# Nanobody design against a primosome component from Magnetobacterium

Target, the Magnetobacterium primosome component: MDDLERLAWEMPPVYHRVFYWLRQNMTREEKLVPVNRGVGVWLTSCMLLTSYDTIARGVSYYERGIEHVPSKKTIGSVLSWLQRNGVINYVSNSSGTTITVHVSDTVET

Starting nanobody, numbered sequentially along the chain: EVQLVESGGGLVQAGGSLRLSCAASGFTVSSYTMYWYRQAPGKEREWVAAITVYGRTRYADSVKGRFTISRDNSKNTVYLQMNSLKPEDTAVYYCNVNIEDPDGRSEAYWGQGTQVTVSS

Modelled complex:
């Protein structure tokens, strides 16, 4: 690993929080996720369907009792950076944001 | 406009090799992370390999050590060298790029795919 783990250390704090959140929330197996009445998105393992707002709220933190929620623009920058570095691939449209996480850190051999 | 055209697929015996090509136009391959995916009949499309803007490569566990992604910036082309092929590698192989706009949104672009069939 190691390149991925090393890259995680190079991330700014918000980027690292988003990356951790994605790994925590991605699927572990195939499933169908409904998005609208009569419409579903099929996800395989290491995928998630989310939104910029959901990610932002999921990675918020408190400092001196004040909640800090990253902007949607910040979330977009993070996803772009992760994609450029080969960590994820994502599509963002009116139905939401579908993210594939390219995880291989379980391979020690 | 963005266009990806895969080629190099075919029928090969198990243990054989093939080299796939993805000719790109409408963007510069070195400016974006490029991907190979594949889809076998009755299965969902799965990630195979990536080459980053920095030239680093990443692979799915099922192909590590057998497949190599590379690019030739002078030809604006990405390659997938596939060695030690197995029947399980039989699939349509797709080249992909996802291009972000300034707002961080991303659109996926796919080629038409090239069929790889590995006979036992």
């Amino acid at each position: 690993m190691d390149d991925l783990e090393r890259l995680a250390w190079e991330m700014p704090p918000v980027y690292h929080r988003v990356f951790y959140w994605l790994r925590q929330n991605m699927t572990r197996e195939e499933k169908l996720v409904p998005v609208n009445r009569g419409v579903g998105v099929w996800l395989t393992s290491c995928m998630l369907l989310t939104s910029y707002d959901t990610i932002a709220r999921g990675v918020s933190y408190y400092e001196r009792g004040i909640e800090h929620v990253p902007s949607k623009k910040t979330i977009g920058s993070v996803l772009s950076w992760l994609q450029r570095n080969g960590v994820i691939n994502y599509v963002s449209n009116s139905s939401g944001t579908t993210i594939t996480v390219h995880v291989s850190d379980t391979v020690e051999t | 406009e963005v266009q990806l055209v895969e080629s190099g697929g075919g029928l090969v015996q198990a243990g054989g090799s093939l080299r796939l090509s993805c000719a790109a136009s409408g963007f510069t391959v070195s400016s974006y992370t490029m991907y190979w995916y594949r889809q076998a009949p009755g299965k969902e499309r799965e990630w195979v390999a990536a080459i980053t803007v920095y030239g680093r490569t990443r692979y799915a566990d099922s192909v590590k050590g057998r497949f190599t992604i590379s690019r030739d910036n002078s030809k604006n082309t990405v390659y997938l060298q596939m060695n030690s092929l197995k029947p399980e590698d039989t699939a349509v192989y797709y080249c992909n790029v996802n291009i972000e706009d300034p707002d961080g949104r991303s659109e996926a672009y796919w080629g038409q795919g090239t069929q790889v069939t590995v006979s036992s």

All structures and binding effects described here were predicted by computation, and none was measured in a laboratory.

## CDR3 and the target strand around Y90

Round 1 tried S106Y in the binder's CDR3. The serine hydrogen-bonded to the target's Q83 and to the backbone of Y90, rested against Y90, and paired backbone to backbone with S92. Once the S106Y variant was considered, binding was expected to decrease relative to the parent, here the starting design.

Tyrosine kept the Y90 packing and the S92 pairing but lost the other hydrogen bonds, and the binder's E100 let go of the target's S80 and Q83. The ring probably put its hydroxyl too far out to replace serine's.

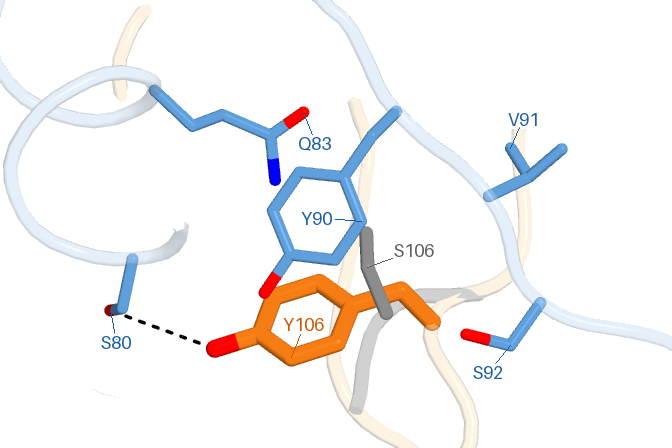
S106Y is shown with the old side chain in gray, the new one in orange, and target residues including Q83, Y90 and S92 in blue. Dashes in these pictures mark polar contacts in a single prediction; a bond that most other predictions lack is treated as absent in the text.

Round 2 replaced the same serine, with its bonds to the target's Q83 and Y90, through S106Q. The predicted affinity fell. No reliable pose emerged, so we could only infer a reason: glutamine can form hydrogen bonds, but may have been too long to form these.

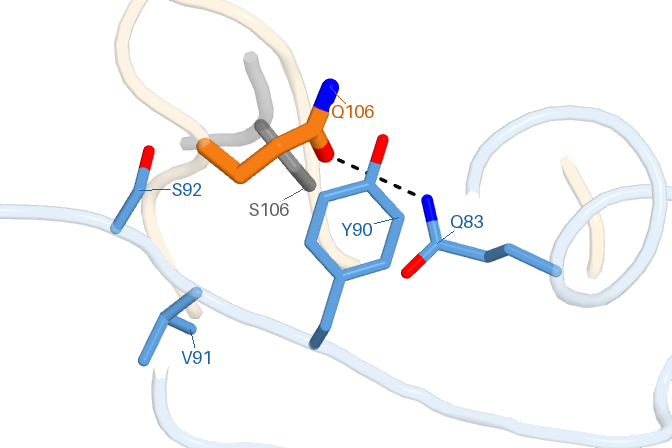
S106Q is shown beside the target's Q83, Y90 and S92.

Round 3 moved along CDR3 to A108Y, where the alanine only grazed the target's V91. For this binder, A108Y was predicted to hinder binding severely. The complex could not be modelled with confidence. A large ring may have crowded the target strand or disturbed the binder's own loop.

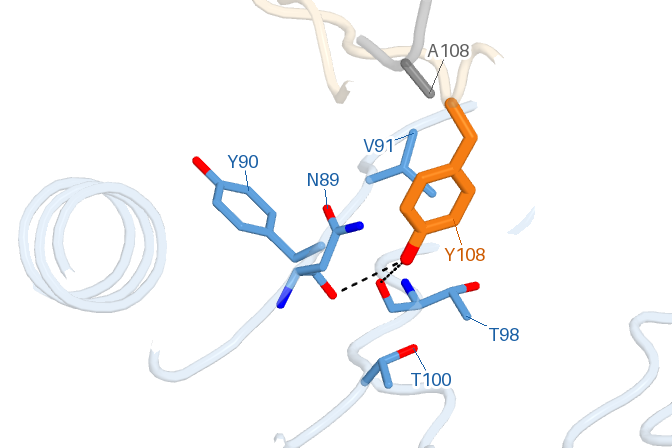
A108Y is shown near the target's N89, Y90 and V91.

Round 4 tested D103T, at a CDR3 aspartate that just brushed the target's G76. In the prediction, D103T probably left the binder holding the target about as tightly. Threonine made no lasting target contact, suggesting that this side chain contributed little. The parent stayed as it was.

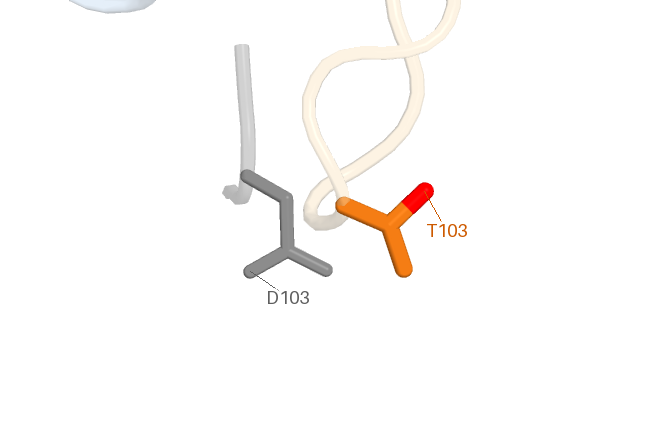
D103T is shown with no target residue close enough to draw.

Round 5 returned to the serine bonded to the target's Q83 and Y90, with S106D. It was worth a look because it sharply impaired predicted binding. There was no trustworthy pose, but the chemistry offered a hint: a charged aspartate cannot donate a hydrogen bond to a backbone carbonyl, as a hydroxyl can.

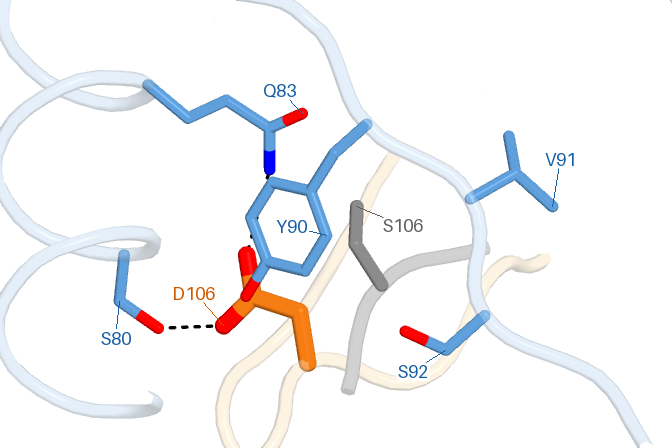
S106D is shown among the target's S80, Q83, Y90 and S92.

## CDR1 and the target's N89 and H102

Round 6 tried Y35K in CDR1. The tyrosine hydrogen-bonded to the backbone of the target's Q83 and I88 and lay against N89 and H102. Y35K yielded a binder that was predicted to grip the target more firmly, and it became the parent.

Lysine hydrogen-bonded to N89 and still leaned on H102. Elsewhere, the binder's R58 gained a salt bridge with the target's D3, and its N98 gained a hydrogen bond to Q83. A flexible chain ending in a hydrogen-bond donor may have suited this polar patch better than a rigid ring.

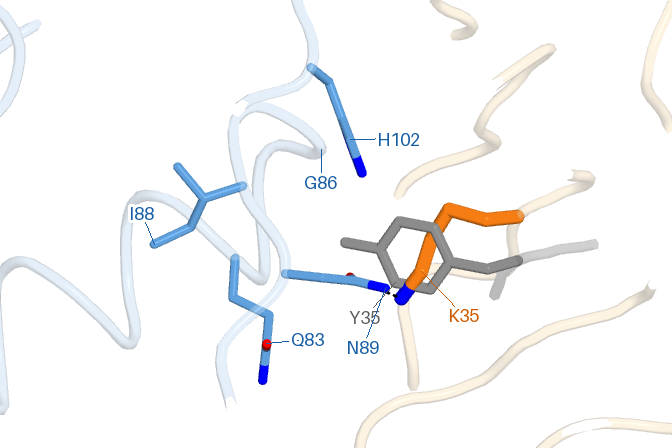
Y35K is shown with the target's Q83, I88, N89 and H102.

## CDR3 beside the target's Q83 and S92

Round 7 made S106I in the new parent, whose serine still bonded to the target's Q83 and the backbone of Y90 and S92. With this variant, binding was expected to decrease steeply. Its placement on the target was uncertain. Isoleucine is branched and has no hydroxyl, so it probably added bulk while removing polar bonds.

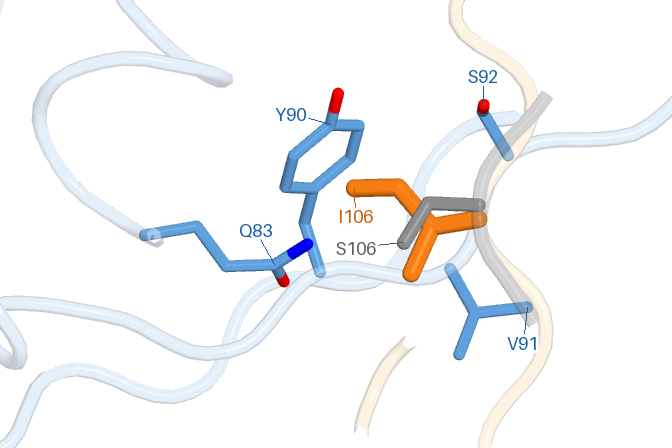
S106I is laid onto the earlier design's pose, near the target's Q83, Y90 and S92.

Round 8 modified the binder through S106H, at that same link to the target's Q83 and Y90, and modelled affinity fell a long way. Again, the pose was unreliable. Histidine offers both a donor and an acceptor, but its ring presumably could not place them where serine held its hydroxyl.

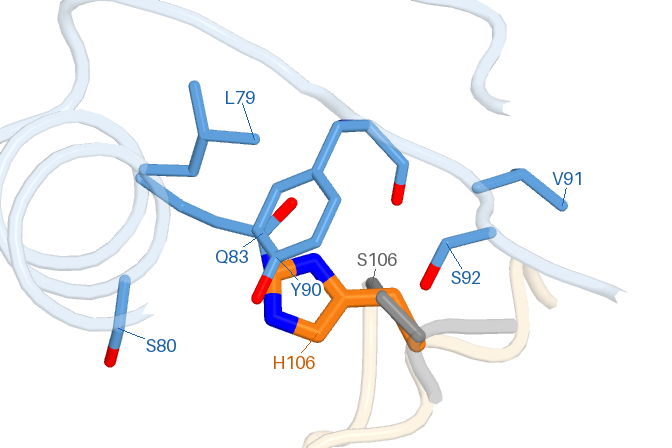
S106H is laid onto the earlier design's pose, near the target's S80, Q83 and Y90.

Round 9 tried S106A, removing only the hydroxyl that reached the target's Q83 and Y90. For this binder, the substitution was computed to hinder binding greatly, and no dependable pose was found. Because alanine is smaller than serine, crowding could not be the whole explanation at this position. The hydroxyl itself appeared to matter.

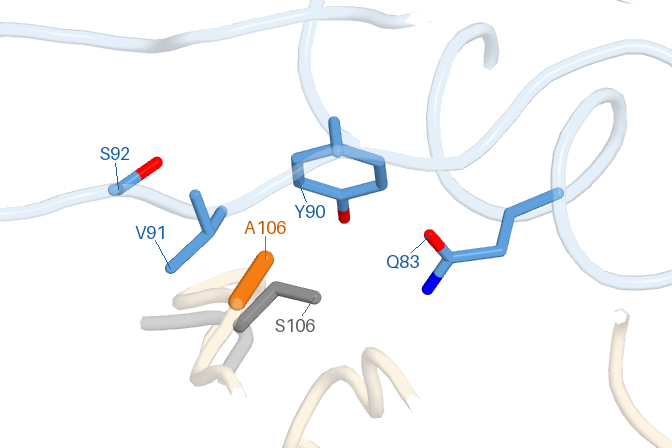
S106A is shown beside the target's Q83, Y90 and S92.

## CDR2 against the target's R84

Round 10 tested V53P in CDR2, where valine rested against R84 on a target helix. By the prediction, V53P probably left the binder holding the target more tightly, and it joined Y35K in the parent.

Proline made only glancing contact with R84, so local packing did not explain the gain. Farther away, the binder's Y59 backbone and K64 formed hydrogen bonds to the target's S104, and K64 settled against the target's T106. Proline restricts the backbone, and may have held CDR2 in a shape that favored these contacts.

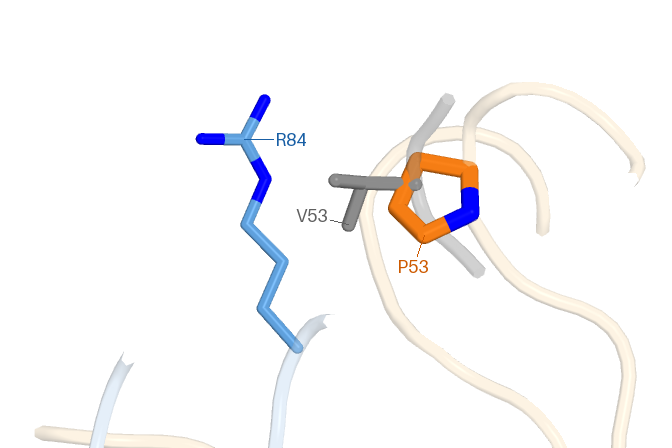
V53P is shown next to the target's R84.

## CDR1 and CDR3 along the target strand

Round 11 restored the original tyrosine with K35Y, replacing the lysine that bonded to the target's N89 and leaned on H102. The reversal was informative because it strongly impaired predicted binding.

Tyrosine packed against N89 and H102 and bonded to the I88 backbone, but lacked lysine's hydrogen bond to N89. The binder's N98 lost its bond to Q83, and its K64 lost the target's S104 and T106. A new salt bridge from the binder's E100 to R84 apparently did not compensate. Lysine was thus preferred with either valine or proline at binder position 53.

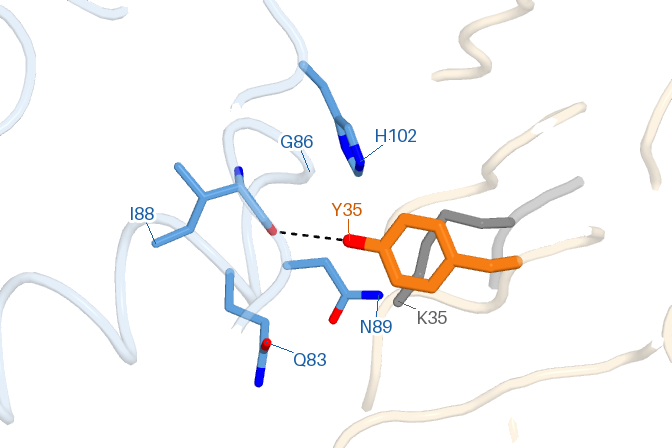
K35Y is shown with the target's Q83, I88, N89 and H102.

Round 12 tried S106F, at the serine still bonded to the target's Q83, Y90 and S92. It yielded a binder expected to grip the target far less firmly than the parent, with no convincing pose. Like the earlier replacements, phenylalanine could not supply a hydroxyl close to the backbone, which was probably what this site required.

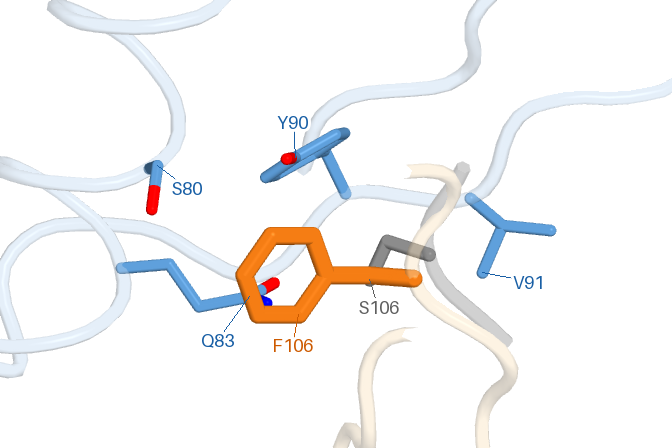
S106F is laid onto the earlier design's pose, near the target's S80, Q83 and Y90.

## CDR2 and the target's N-terminal helix

Round 13 made R56A in CDR2, where the arginine lay against the target's L7. Once this variant was considered, binding was expected to decrease. Alanine kept no consistent target contact, and the binder's K64 came away from the target's T106. Arginine's long side chain probably supplied packing that a methyl group could not.

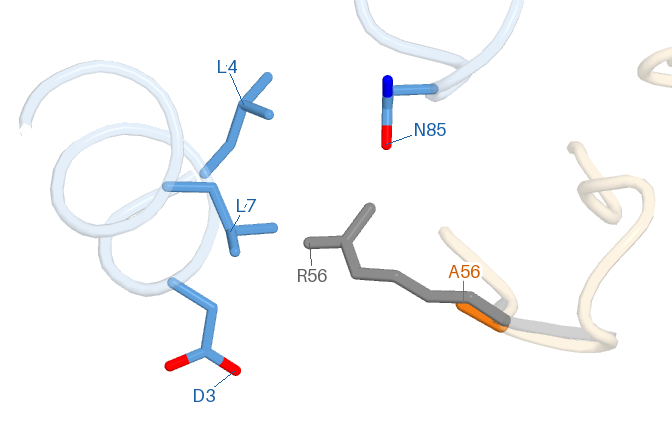
R56A is shown near the target's D3, L4, L7 and N85.

Round 14 introduced R58N. This CDR2 arginine packed against the target's L4, G86 and V87, and hydrogen-bonded to the backbone of G86 and H102. With the binder modified in this way, predicted affinity fell sharply.

Asparagine only skimmed the target's D105, and the binder shifted its pose. Its K35 and Y37 lost contact with H102, and its E44 lost a bond to the target's S45, although other contacts formed at R84 and N89. Arginine had probably anchored the orientation by spanning a gap too wide for asparagine.

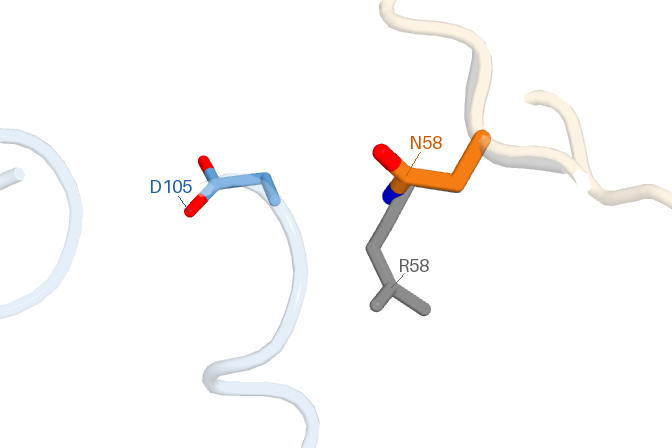
R58N is shown near the target's D105, with the old binder laid onto the new pose.

Round 15 tried R56K, keeping the positive charge of the arginine that rested on the target's L7. For this binder, R56K was predicted to hinder binding.

Lysine formed a salt bridge with the target's D3, but lost L7 and came close to the like-charged R6. The binder's Y59 and K64 also lost their contacts with the target's S104 and T106. Both alanine and lysine had given up L7, suggesting that arginine's reach and shape mattered beyond its charge.

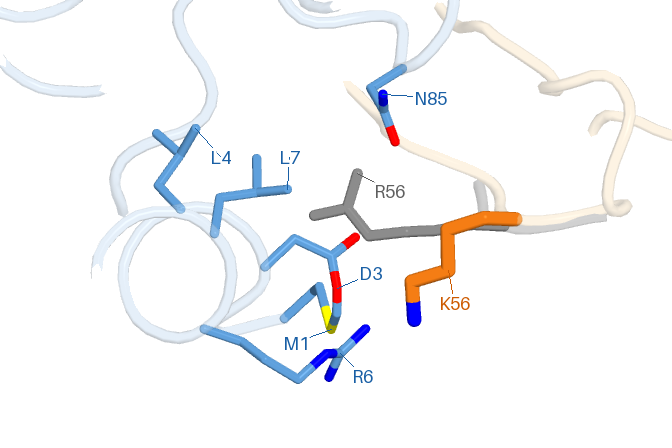
R56K is shown with the target's D3, R6 and L7.

## The edge of CDR1

Round 16 tested Y32N, at a CDR1 tyrosine with no persistent target contact. In the model, Y32N probably left the binder holding the target more tightly, and it was kept.

Asparagine made no stable contact either, although the binder's P53 now packed against the target's R84. The smaller residue may have let the neighboring loops settle, but the contacts offered little explanation.

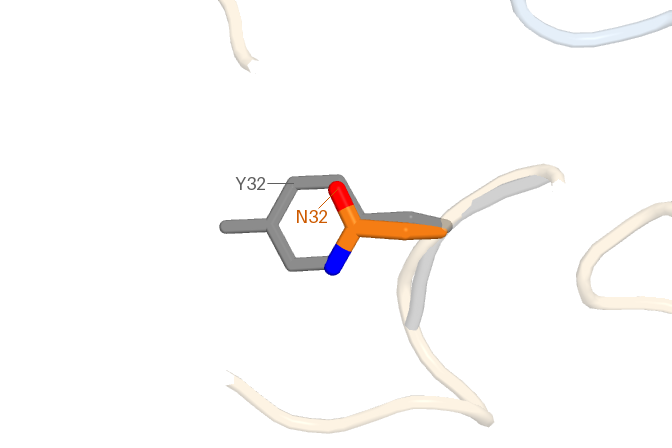
Y32N is shown with no target residue near enough to draw.

## What this target wants from a binder

The best design carried Y32N+Y35K+V53P. It was predicted to bind far better than the starting nanobody, and its interface was modelled with confidence.

Final sequence: EVQLVESGGGLVQAGGSLRLSCAASGFTVSSNTMKWYRQAPGKEREWVAAITPYGRTRYADSVKGRFTISRDNSKNTVYLQMNSLKPEDTAVYYCNVNIEDPDGRSEAYWGQGTQVTVSS

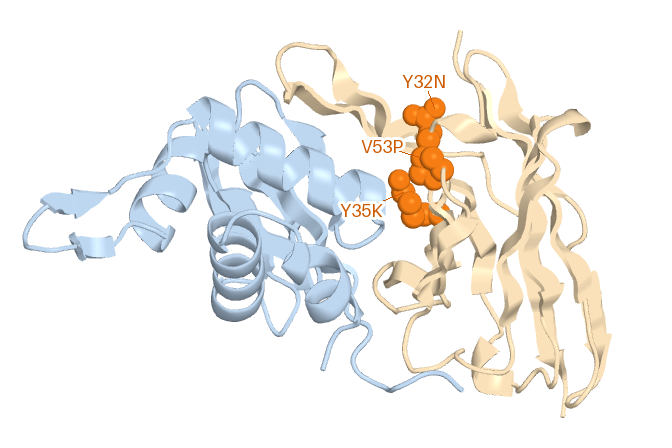
The final complex is shown with the target in pale blue, the binder in pale orange, and the side chains that differ from the start as orange spheres.

The predictions favored a largely polar interface around the target's Q83, N89, Y90 and H102. At binder position 106 they favored serine, whose short hydroxyl side chain reached Q83 and the Y90 backbone. At position 35 they favored lysine over tyrosine, bonding to N89 and leaning on H102. The binder's Y37, N96 and N98 also bonded to N89, though they were never varied.

In CDR2, the models favored arginine at 58 to reach the backbone of the target's G86 and H102, and arginine at 56 to lie against L7. In the final design, these also formed salt bridges with the target's D2 and D3, respectively. Proline at binder position 53 and asparagine at 32 seemed to help indirectly, while position 103 tolerated threonine without benefit.

The predictions argued against replacing the binder's S106, shortening either of those arginines, restoring tyrosine at 35, or putting a large ring at 108. New salt bridges appeared in several variants with weaker predicted binding, so the models favored preserving the surrounding network over gaining an isolated contact.